Side-chain swaps in an antibody Fv against a YlxR domain-containing protein

The target was a YlxR domain-containing protein from Fundidesulfovibrio, or possibly one domain of it: MNPRNEPYAGPVRTCMVCRRRFPKHELTRHIWNGDLTPDVAQILPGRGYYRCAGEACTAKFPKRAAAARKGKGEGKRDEA

The starting Fv (heavy chain H: and light chain L:, each numbered sequentially, with target residues left unprefixed) was: VH: QVQLVQSGAEVKKPGASVKVSCKASGYTIIGHLVHWVRQAPGQGLEYMGWIYAYNGNTNYAQKFQGRVTMTRDTSISTVYMEVRRLRSDDTAVYYCATIERSRSVWGQGTLVTVSS VL: DIVMTQSPSSLSASVGDRVTITCRASQNINNHLHWYQHEPGKAPKLLIYAASRLAGGVTSRFSGSGSGTDFTLTISTLQPEDFATYYCLQLMSNPLTFGGGTKVDIK

This is the structural model for those sequences.
């Protein structure tokens, strides 16, 4: 069976742009560390901001992450 | 449809600089890390570093720190990679790529030849 | 830097053979590993991501396995178009690093 179609039972996260849920390993996590910082291995401390690989989502994400930071200063902490 | 298009081949003398461009077509680079990788004749793939197009932050492999500068112009969906103080062992095909967790898009490569 | 040790450096095999290529990471990289196929004159092509998942459009003759430090790329039934050099790439930490490559020659 092709693994891409295999059911996934592990952790999922939401793309903050398209609002769809994905396996965590398919999303790019970002954190704020003085500046918006990609967390490729998903190991850095802090609140995680996730996007999927979709082109529209990739383009819109930095602005959305900046807006979410300002508007949700007490958001749920996301463990890496 | 989605592609990275690089500038053409360059022939340079030792001591010169070269600046290779990498333009995204069919998508924008602003939310991507754009990676640079080279391959010298008879050698494997060698990772050079990345630029985050959104803010211009860079990360260089130690071998290239101090000789390589990456920049971007998001208004034309283009990144640049410059190698200064060229040596003959900088002769290689240079690739740009957007390397995502589950997909990657690569430029066609740019041959840079350094010879006296 | 994380060192990726790839073996063998080259091999020859016949059409129809099962081919196995390995990479060993100098430290734990979880599943943050890509496998690439690289043909002369072309850009590298992503085959496997997350150590074991097929990239879009890649034939199921390719499979990947492993996690942590030991990883394997397998070609189940070697075809003439599989003549290429194969690279692993770790994406666990900066700088990203490639293995030394495995050149596969078809007998």
């Amino acid at each position: 069976m092709n693994p891409r179609n295999e059911p996934y039972a592990g952790p999922v996260r939401t793309c903050m742009v398209c609002r769809r849920r994905f396996p965590k390993h398919e999303l790019t996590r970002h954190i704020w560390n003085g500046d918006l910082t990609p967390d490729v291995a998903q190991i850095l401390p802090g609140r995680g901001y996730y996007r999927c690989a979709g082109e529209a989502c990739t383009a819109k994400f930095p602005k959305r992450a900046a807006a979410a930071r300002k508007g949700k200063g007490e958001g749920k902490r996301d463990e890496a | 449809q989605v592609q990275l298009v690089q500038s053409g081949a360059e022939v340079k003398k030792p001591g010169a600089s070269v600046k290779v461009s990498c333009k995204a077509s069919g998508y924008t680079i602003i939310g991507h890390l754009v990676h640079w990788v080279r391959q010298a004749p008879g050698q494997g793939l060698e990772y050079m570093g990345w630029i985050y197009a959104y803010n211009g932050n860079t990360n260089y492999a130690q071998k290239f720190q101090g000789r390589v500068t990456m920049t971007r112009d998001t208004s034309i969906s283009t990144v640049y990679m410059e190698v200064r103080r060229l040596r003959s062992d900088d002769t290689a095909v240079y690739y740009c790529a957007t390397i995502e967790r589950s997909r990657s898009v690569w430029g066609q490569g740019t041959l840079v030849t350094v010879s006296s | 830097d994380i060192v990726m040790t790839q073996s063998p450096s080259s091999l020859s095999a016949s059409v129809g053979d099962r081919v196995t290529i390995t990479c060993r990471a100098s430290q734990n990289i979880n599943n943050h590993l890509h496998w690439y196929q690289h043909e002369p004159g072309k850009a590298p092509k992503l085959l496997i991501y997350a150590a074991s998942r097929l990239a879009g459009g890649v034939t199921s003759r390719f499979s990947g396995s492993g996690s942590g430090t030991d990883f394997t790329l397998t070609i189940s039934t070697l075809q003439p178009e599989d003549f290429a050099t194969y690279y692993c790439l770790q994406l666990m930490s900066n700088p990203l690093t490639f293995g030394g490559g495995t050149k596969v020659d078809i007998k």

None of these binders was made or assayed, so every structure and binding effect is a prediction.

1. The first trial was H:Y54->R/L:R53->K. H:Y54 lay against L36 and P62, while L:R53 leaned on H25 and hydrogen-bonded to it. The predicted verdict was strongly destabilizing for binding, and the starting design remained the reference. The variant could not be placed reliably on the target, leaving no contacts to interpret. A charge beside leucine and proline is a plausible liability, but neither swap was isolated.

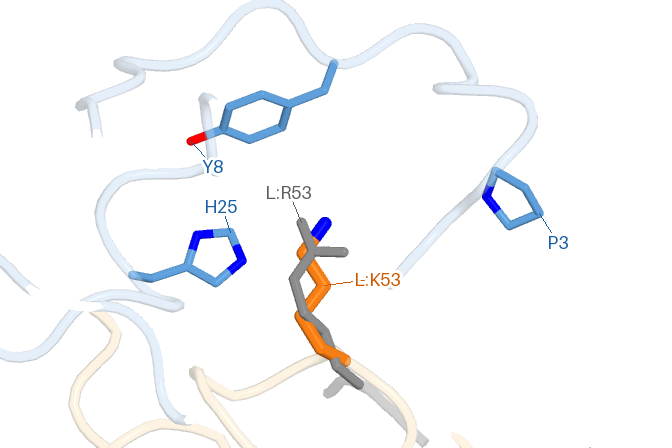
L:R53->K is shown near P3, Y8 and H25, with the old side chain gray, the new one orange and target residues blue. In every panel, a dashed line is a polar contact in that particular model; the discussion ignores those that don't recur across predictions.

2. H:R101->P replaced a CDR-H3 arginine that touched H25 and hydrogen-bonded to the backbone of H25, L27 and V40. The computed consequence was improved binding, and this variant became the reference. The proline rested on E26, while L:L54 picked up R4 and L:R53 lost its hydrogen bond to H25. Proline may have stiffened the loop enough to outweigh the bonds of a long, flexible arginine.

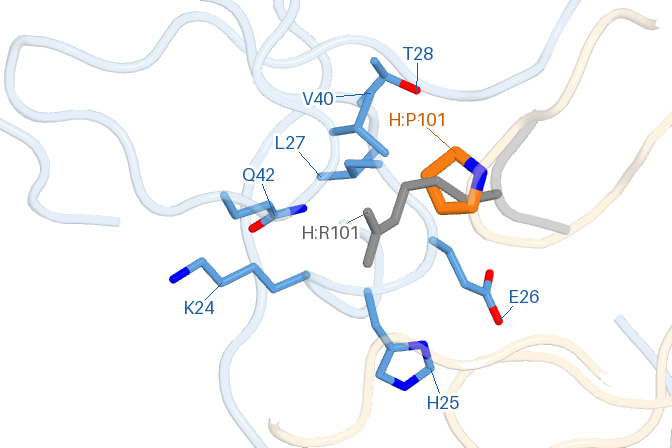
H:R101->P is shown with H25, E26, L27, T28 and V40.

3. H:N55->M changed a CDR-H2 asparagine that hydrogen-bonded to the L36 backbone. When its effect on binding was modelled, the call was unfavorable, and the swap was dropped. Methionine lay along D35 and L36 without making that bond. Nonpolar contact was probably poor compensation for depriving a backbone group of its polar partner.

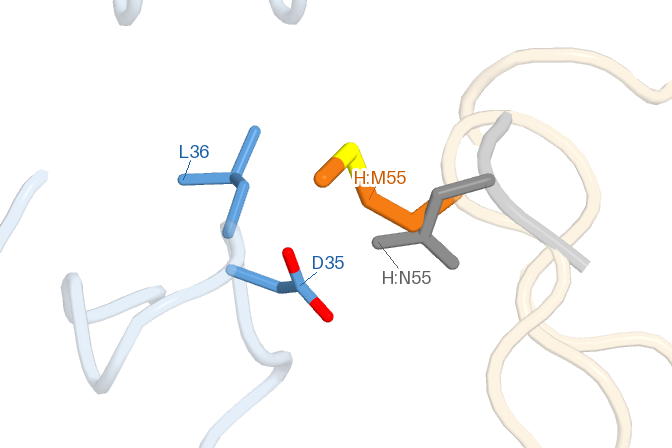
H:N55->M is shown beside D35 and L36.

4. H:Y52->F removed the hydroxyl from a CDR-H2 ring seated on L36 and P38. Had it been adopted, the target was expected to be held about equally tightly, so the reference stood. Phenylalanine kept those contacts and added H30, and H:W50 reached P38, while H:R103 left A53 and L:L54 left R4. The ring seemed to matter here, and the hydroxyl very little.

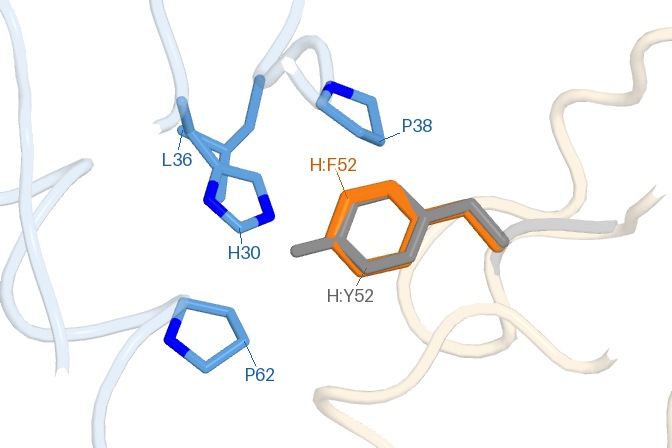
H:Y52->F is shown among H30, L36, P38 and P62.

5. L:R53->Y replaced a CDR-L2 arginine that now contacted N5 and H25 and hydrogen-bonded to the E6 backbone. The modelled hold on the target was neither appreciably tighter nor looser, and arginine stayed. Tyrosine covered M1, N2, P3 and H25, but neighboring L:L54 lost N2, R4 and its backbone bond to N5. One way of gripping the target's N-terminus apparently replaced another of similar worth.

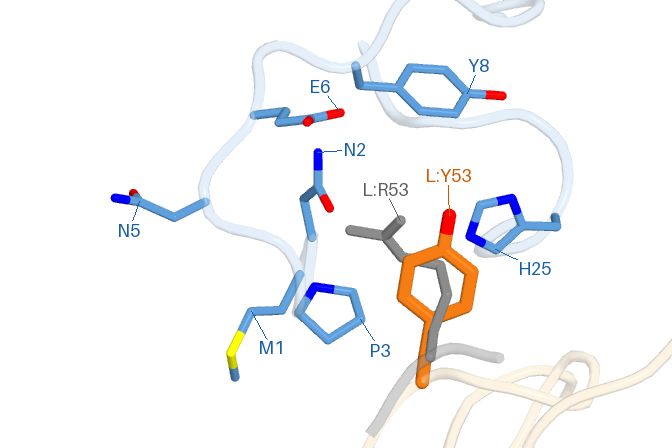
L:R53->Y is shown with M1, N2, P3, N5, E6 and H25.

6. H:E100->D/H:P101->E altered adjacent CDR-H3 positions. H:E100 formed a salt bridge with R51 and a hydrogen bond to T28, and H:P101 sat on E26. Predicted affinity sank far below that of the reference, which was retained. Aspartate kept the bridge but missed T28, the new glutamate only grazed the target, and L:Y49 no longer packed against E26. Shorter reach, a freer loop or extra negative charge near E26 could each have contributed.

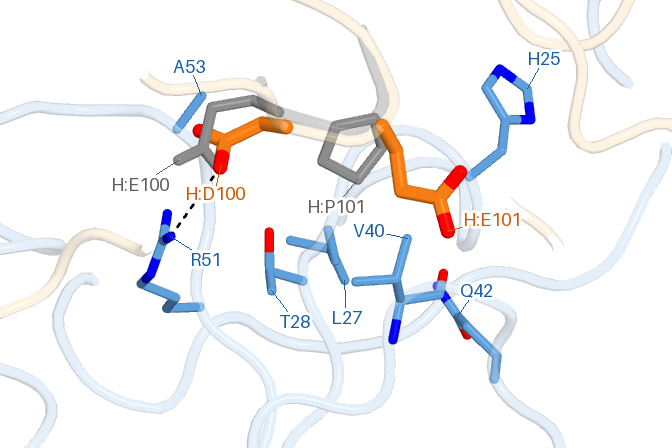
H:E100->D/H:P101->E is shown with H25, L27, T28, V40 and R51.

7. H:N55->Y put an aromatic ring in place of the asparagine bonded to the L36 backbone. The computed verdict was severely destabilizing for binding, so asparagine was kept. Tyrosine touched W32, D35 and L36, but the hydrogen bond vanished, H:Y54 came off L36 and H:I30 came off A59. As with methionine, losing the bond probably hurt, and the bulkier ring may also have displaced its neighbors.

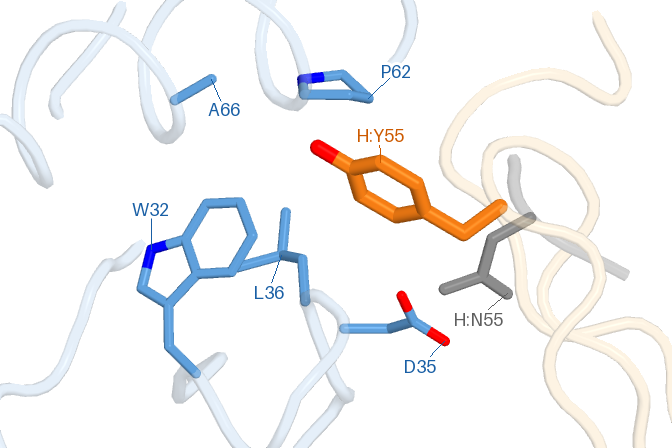
H:N55->Y is shown near W32, D35, L36 and P62.

8. H:P101->Y/H:R103->K exchanged the proline on E26 and an arginine that touched A53 and formed a salt bridge with E55. Binding worsened in the prediction, and neither swap was carried forward. Tyrosine settled on H25, while lysine merely brushed A53 and made no bridge. L:Y49 lost E26, and L:A50 lost H25. A rearranged CDR-H3 may have unsettled the adjoining light chain, though the blame could not be apportioned.

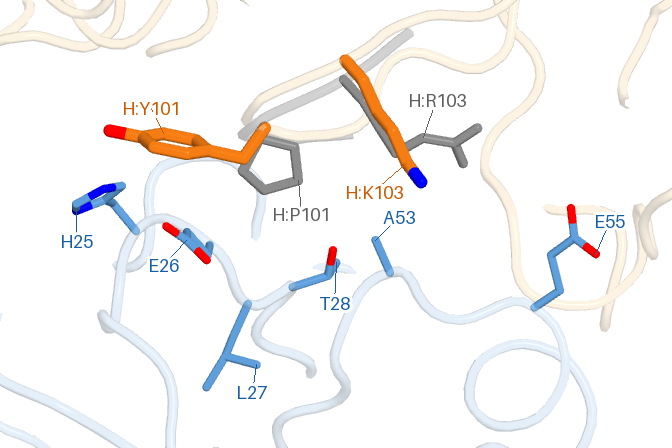
H:P101->Y/H:R103->K is shown with H25, E26, A53 and E55.

9. H:L33->T/L:H32->Y changed a leucine resting on P38 and a histidine that touched A41 and hydrogen-bonded to its backbone. The pair was evaluated as neutral for predicted binding, and the reference was unchanged. Threonine scarcely reached P38, and tyrosine met A41 without the bond. H:W50 gained P38 and H:Y52 gained H30, whereas L:V58 lost its backbone bond to N2. The gains and losses seemed to cancel.

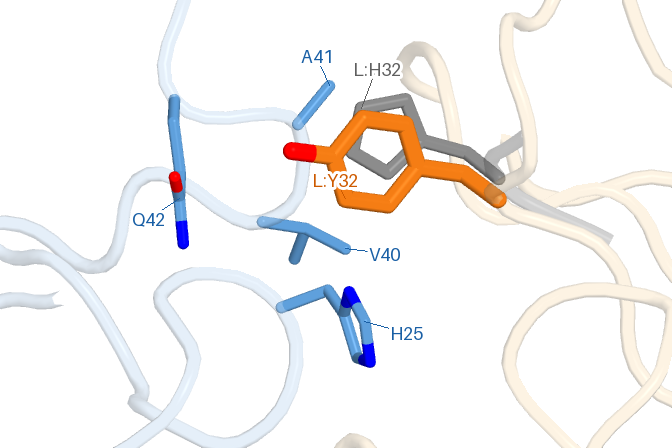
L:H32->Y is shown beside H25, V40, A41 and Q42.

10. L:R53->K/L:A55->L fell within CDR-L2, where the arginine engaged N5, E6 and H25 and the alanine made a backbone hydrogen bond to N2. With these swaps, the target was expected to be held more weakly, so they were set aside. Lysine only skimmed E6 and H25, and leucine found no stable partner. L:L54 lost its packing against N2 and R4, and H:I30 lost A59. Unlike the tyrosine of trial 5, this pair apparently surrendered N-terminal contacts without replacing them.

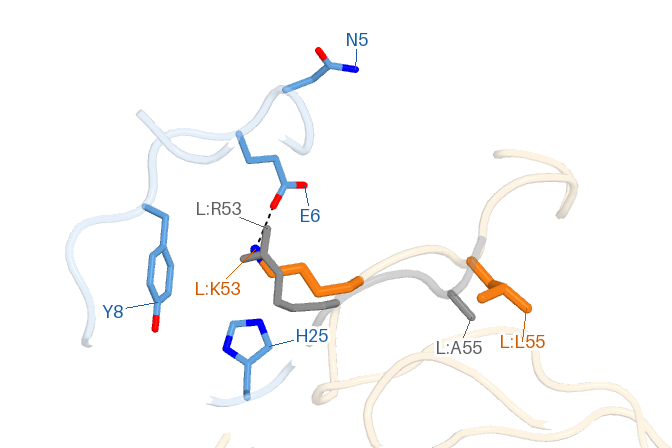
L:R53->K/L:A55->L is shown with N5, E6, Y8 and H25.

11. H:L33->Y/L:A55->N replaced the leucine on P38 and the alanine bonded to N2. The predicted hold was much looser, and the reference stood. Asparagine preserved the backbone bond, and tyrosine hydrogen-bonded to H30 while covering P38 and V40. H:W50 gained P38 and H:R103 bonded to the A53 backbone, but L:H32 let go of A41 and H:I30 of A59. These contacts did not readily explain so large a drop, although the bigger ring may have shifted the target in the site.

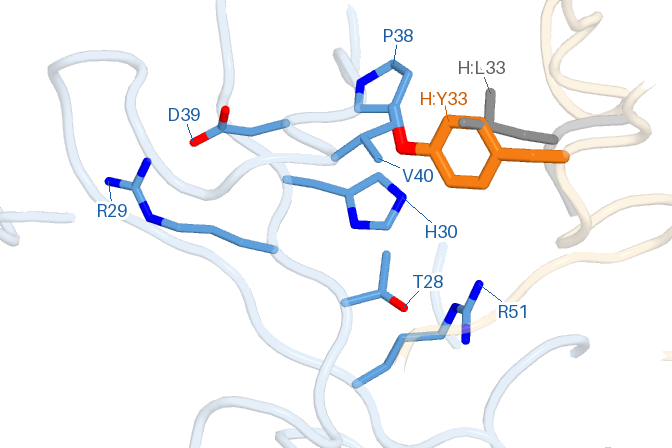
H:L33->Y is shown among T28, H30, P38, V40 and R51.

12. H:G31->M/L:M92->N changed a CDR-H1 glycine with a backbone hydrogen bond to R51 and a CDR-L3 methionine in glancing contact with A41 and I43. Computed affinity fell far below the reference, and the pair was discarded. H:M31 reached P62 but lacked the R51 bond, while L:N92 stayed peripheral. H:T28 and H:R103 gained hydrogen bonds, yet H:I30 lost A59, H:Y52 lost L36 and L:H32 lost its bond to A41. Crowding at the former glycine was a reasonable suspect, though never tested alone.

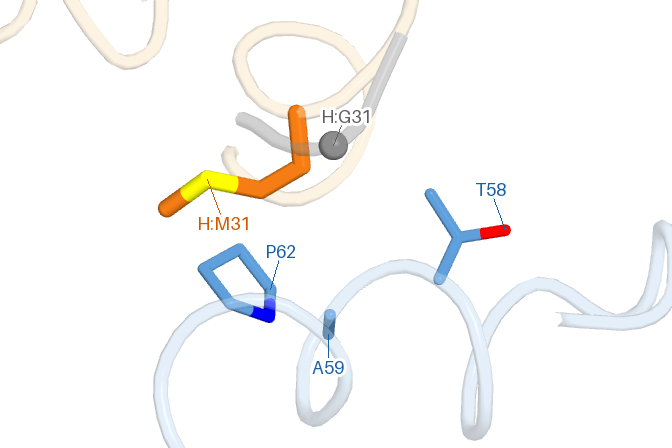
H:G31->M is shown near T58, A59 and P62.

13. H:H32->Y/H:R103->K replaced a histidine lying on T58 and the arginine that engaged A53 and E55. The modelled verdict was stabilizing for binding, and both swaps entered the reference. Tyrosine still lay on T58, and lysine kept A53 and the E55 salt bridge, so the contacts offered no clear explanation. The larger ring may have fitted better, but neither swap could be credited alone. Lysine's failure to bridge in trial 8 evidently depended on its surroundings, perhaps the absence of H:P101.

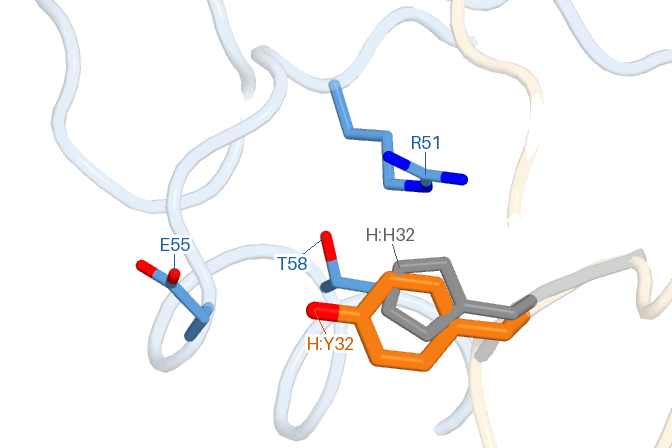
H:H32->Y is shown with R51, E55 and T58.

14. H:L33->V/L:N94->E shortened the leucine on P38 and changed a CDR-L3 asparagine with no persistent target contact. As a consequence, predicted binding improved, and this became the reference. Valine kept P38, and glutamate lightly brushed V40 and A41. H:W50 closed on P38 and V40, and H:H35 on V40, although L:H32 released A41. A smaller, still nonpolar side chain may have let this target segment settle deeper, but the glutamate's share was unknown.

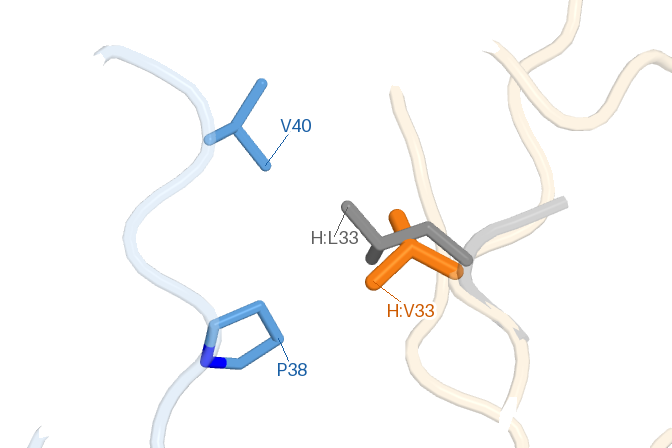
H:L33->V is shown beside P38 and V40.

15. H:T28->V/H:E100->L put nonpolar residues in place of a threonine touching A59 and the glutamate paired with R51. The call on modelled binding was strongly unfavorable, and neither was kept. Valine made no lasting contact, leucine touched A53 instead of R51, and the bridge from H:K103 to E55 also disappeared. Lost charge pairing was the likeliest cause, though the valine may have added to it.

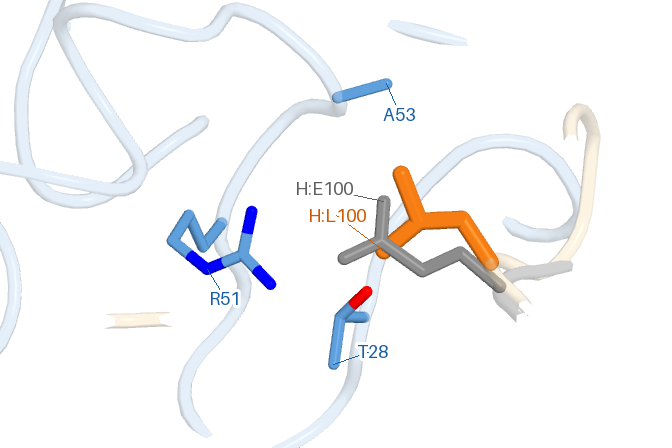
H:E100->L is shown with T28, R51 and A53.

16. H:I30->V trimmed a CDR-H1 isoleucine that by now only grazed A59 and P62. Had it been adopted, the predicted grip would have been about equally tight, so isoleucine stayed. Valine remained in faint contact with A59, suggesting that little depended on the extra carbon.

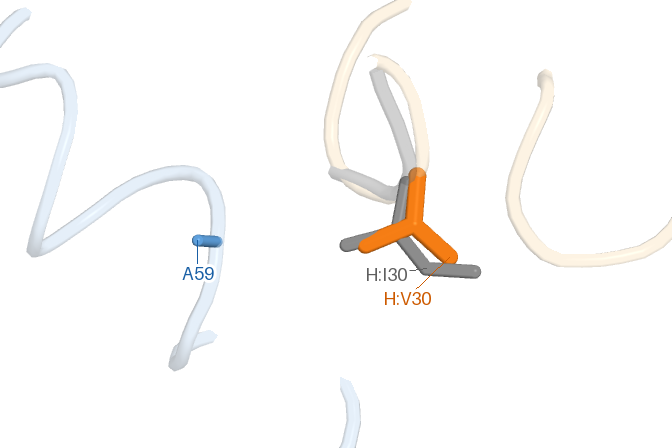
H:I30->V is shown next to A59.

The best design was the reference from trial 14, carrying H:H32->Y/H:L33->V/H:R101->P/H:R103->K/L:N94->E. It was predicted to bind far better than the start, with a confidently modelled interface, and its sequence was: VH: QVQLVQSGAEVKKPGASVKVSCKASGYTIIGYVVHWVRQAPGQGLEYMGWIYAYNGNTNYAQKFQGRVTMTRDTSISTVYMEVRRLRSDDTAVYYCATIEPSKSVWGQGTLVTVSS VL: DIVMTQSPSSLSASVGDRVTITCRASQNINNHLHWYQHEPGKAPKLLIYAASRLAGGVTSRFSGSGSGTDFTLTISTLQPEDFATYYCLQLMSEPLTFGGGTKVDIK

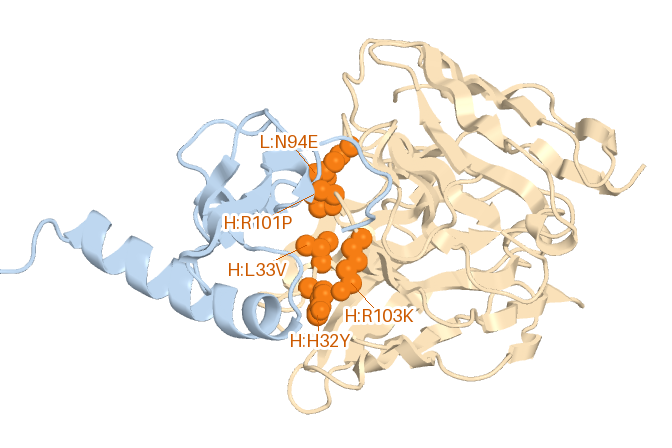
The whole final complex is shown with the target pale blue, the binder pale orange and side chains that differ from the start as orange spheres.

For this target, the predictions favored a CDR-H3 with glutamate at H:100 facing R51, proline at H:101 against E26 through T28, and a positive side chain at H:103 reaching E55. On the nonpolar patch of L36, P38, V40 and P62, they favored aromatic rings at H:50, H:52 and H:54, with a compact hydrophobic residue at H:33. Asparagine at H:55 supplied hydrogen bonds to D35 and the L36 backbone, tyrosine at H:32 covered T58, and L:R53 through L:A55 held the target's N-terminal loop.

The predictions argued against methionine or tyrosine at H:55. Less certainly, because the swaps came in pairs, they also disfavored bulk at H:31 or H:33, arginine at H:54, lysine at L:53, and replacing H:E100 or H:P101. Larger side chains often found new contacts while their neighbors lost old ones, so a swap is best judged across the whole modelled interface.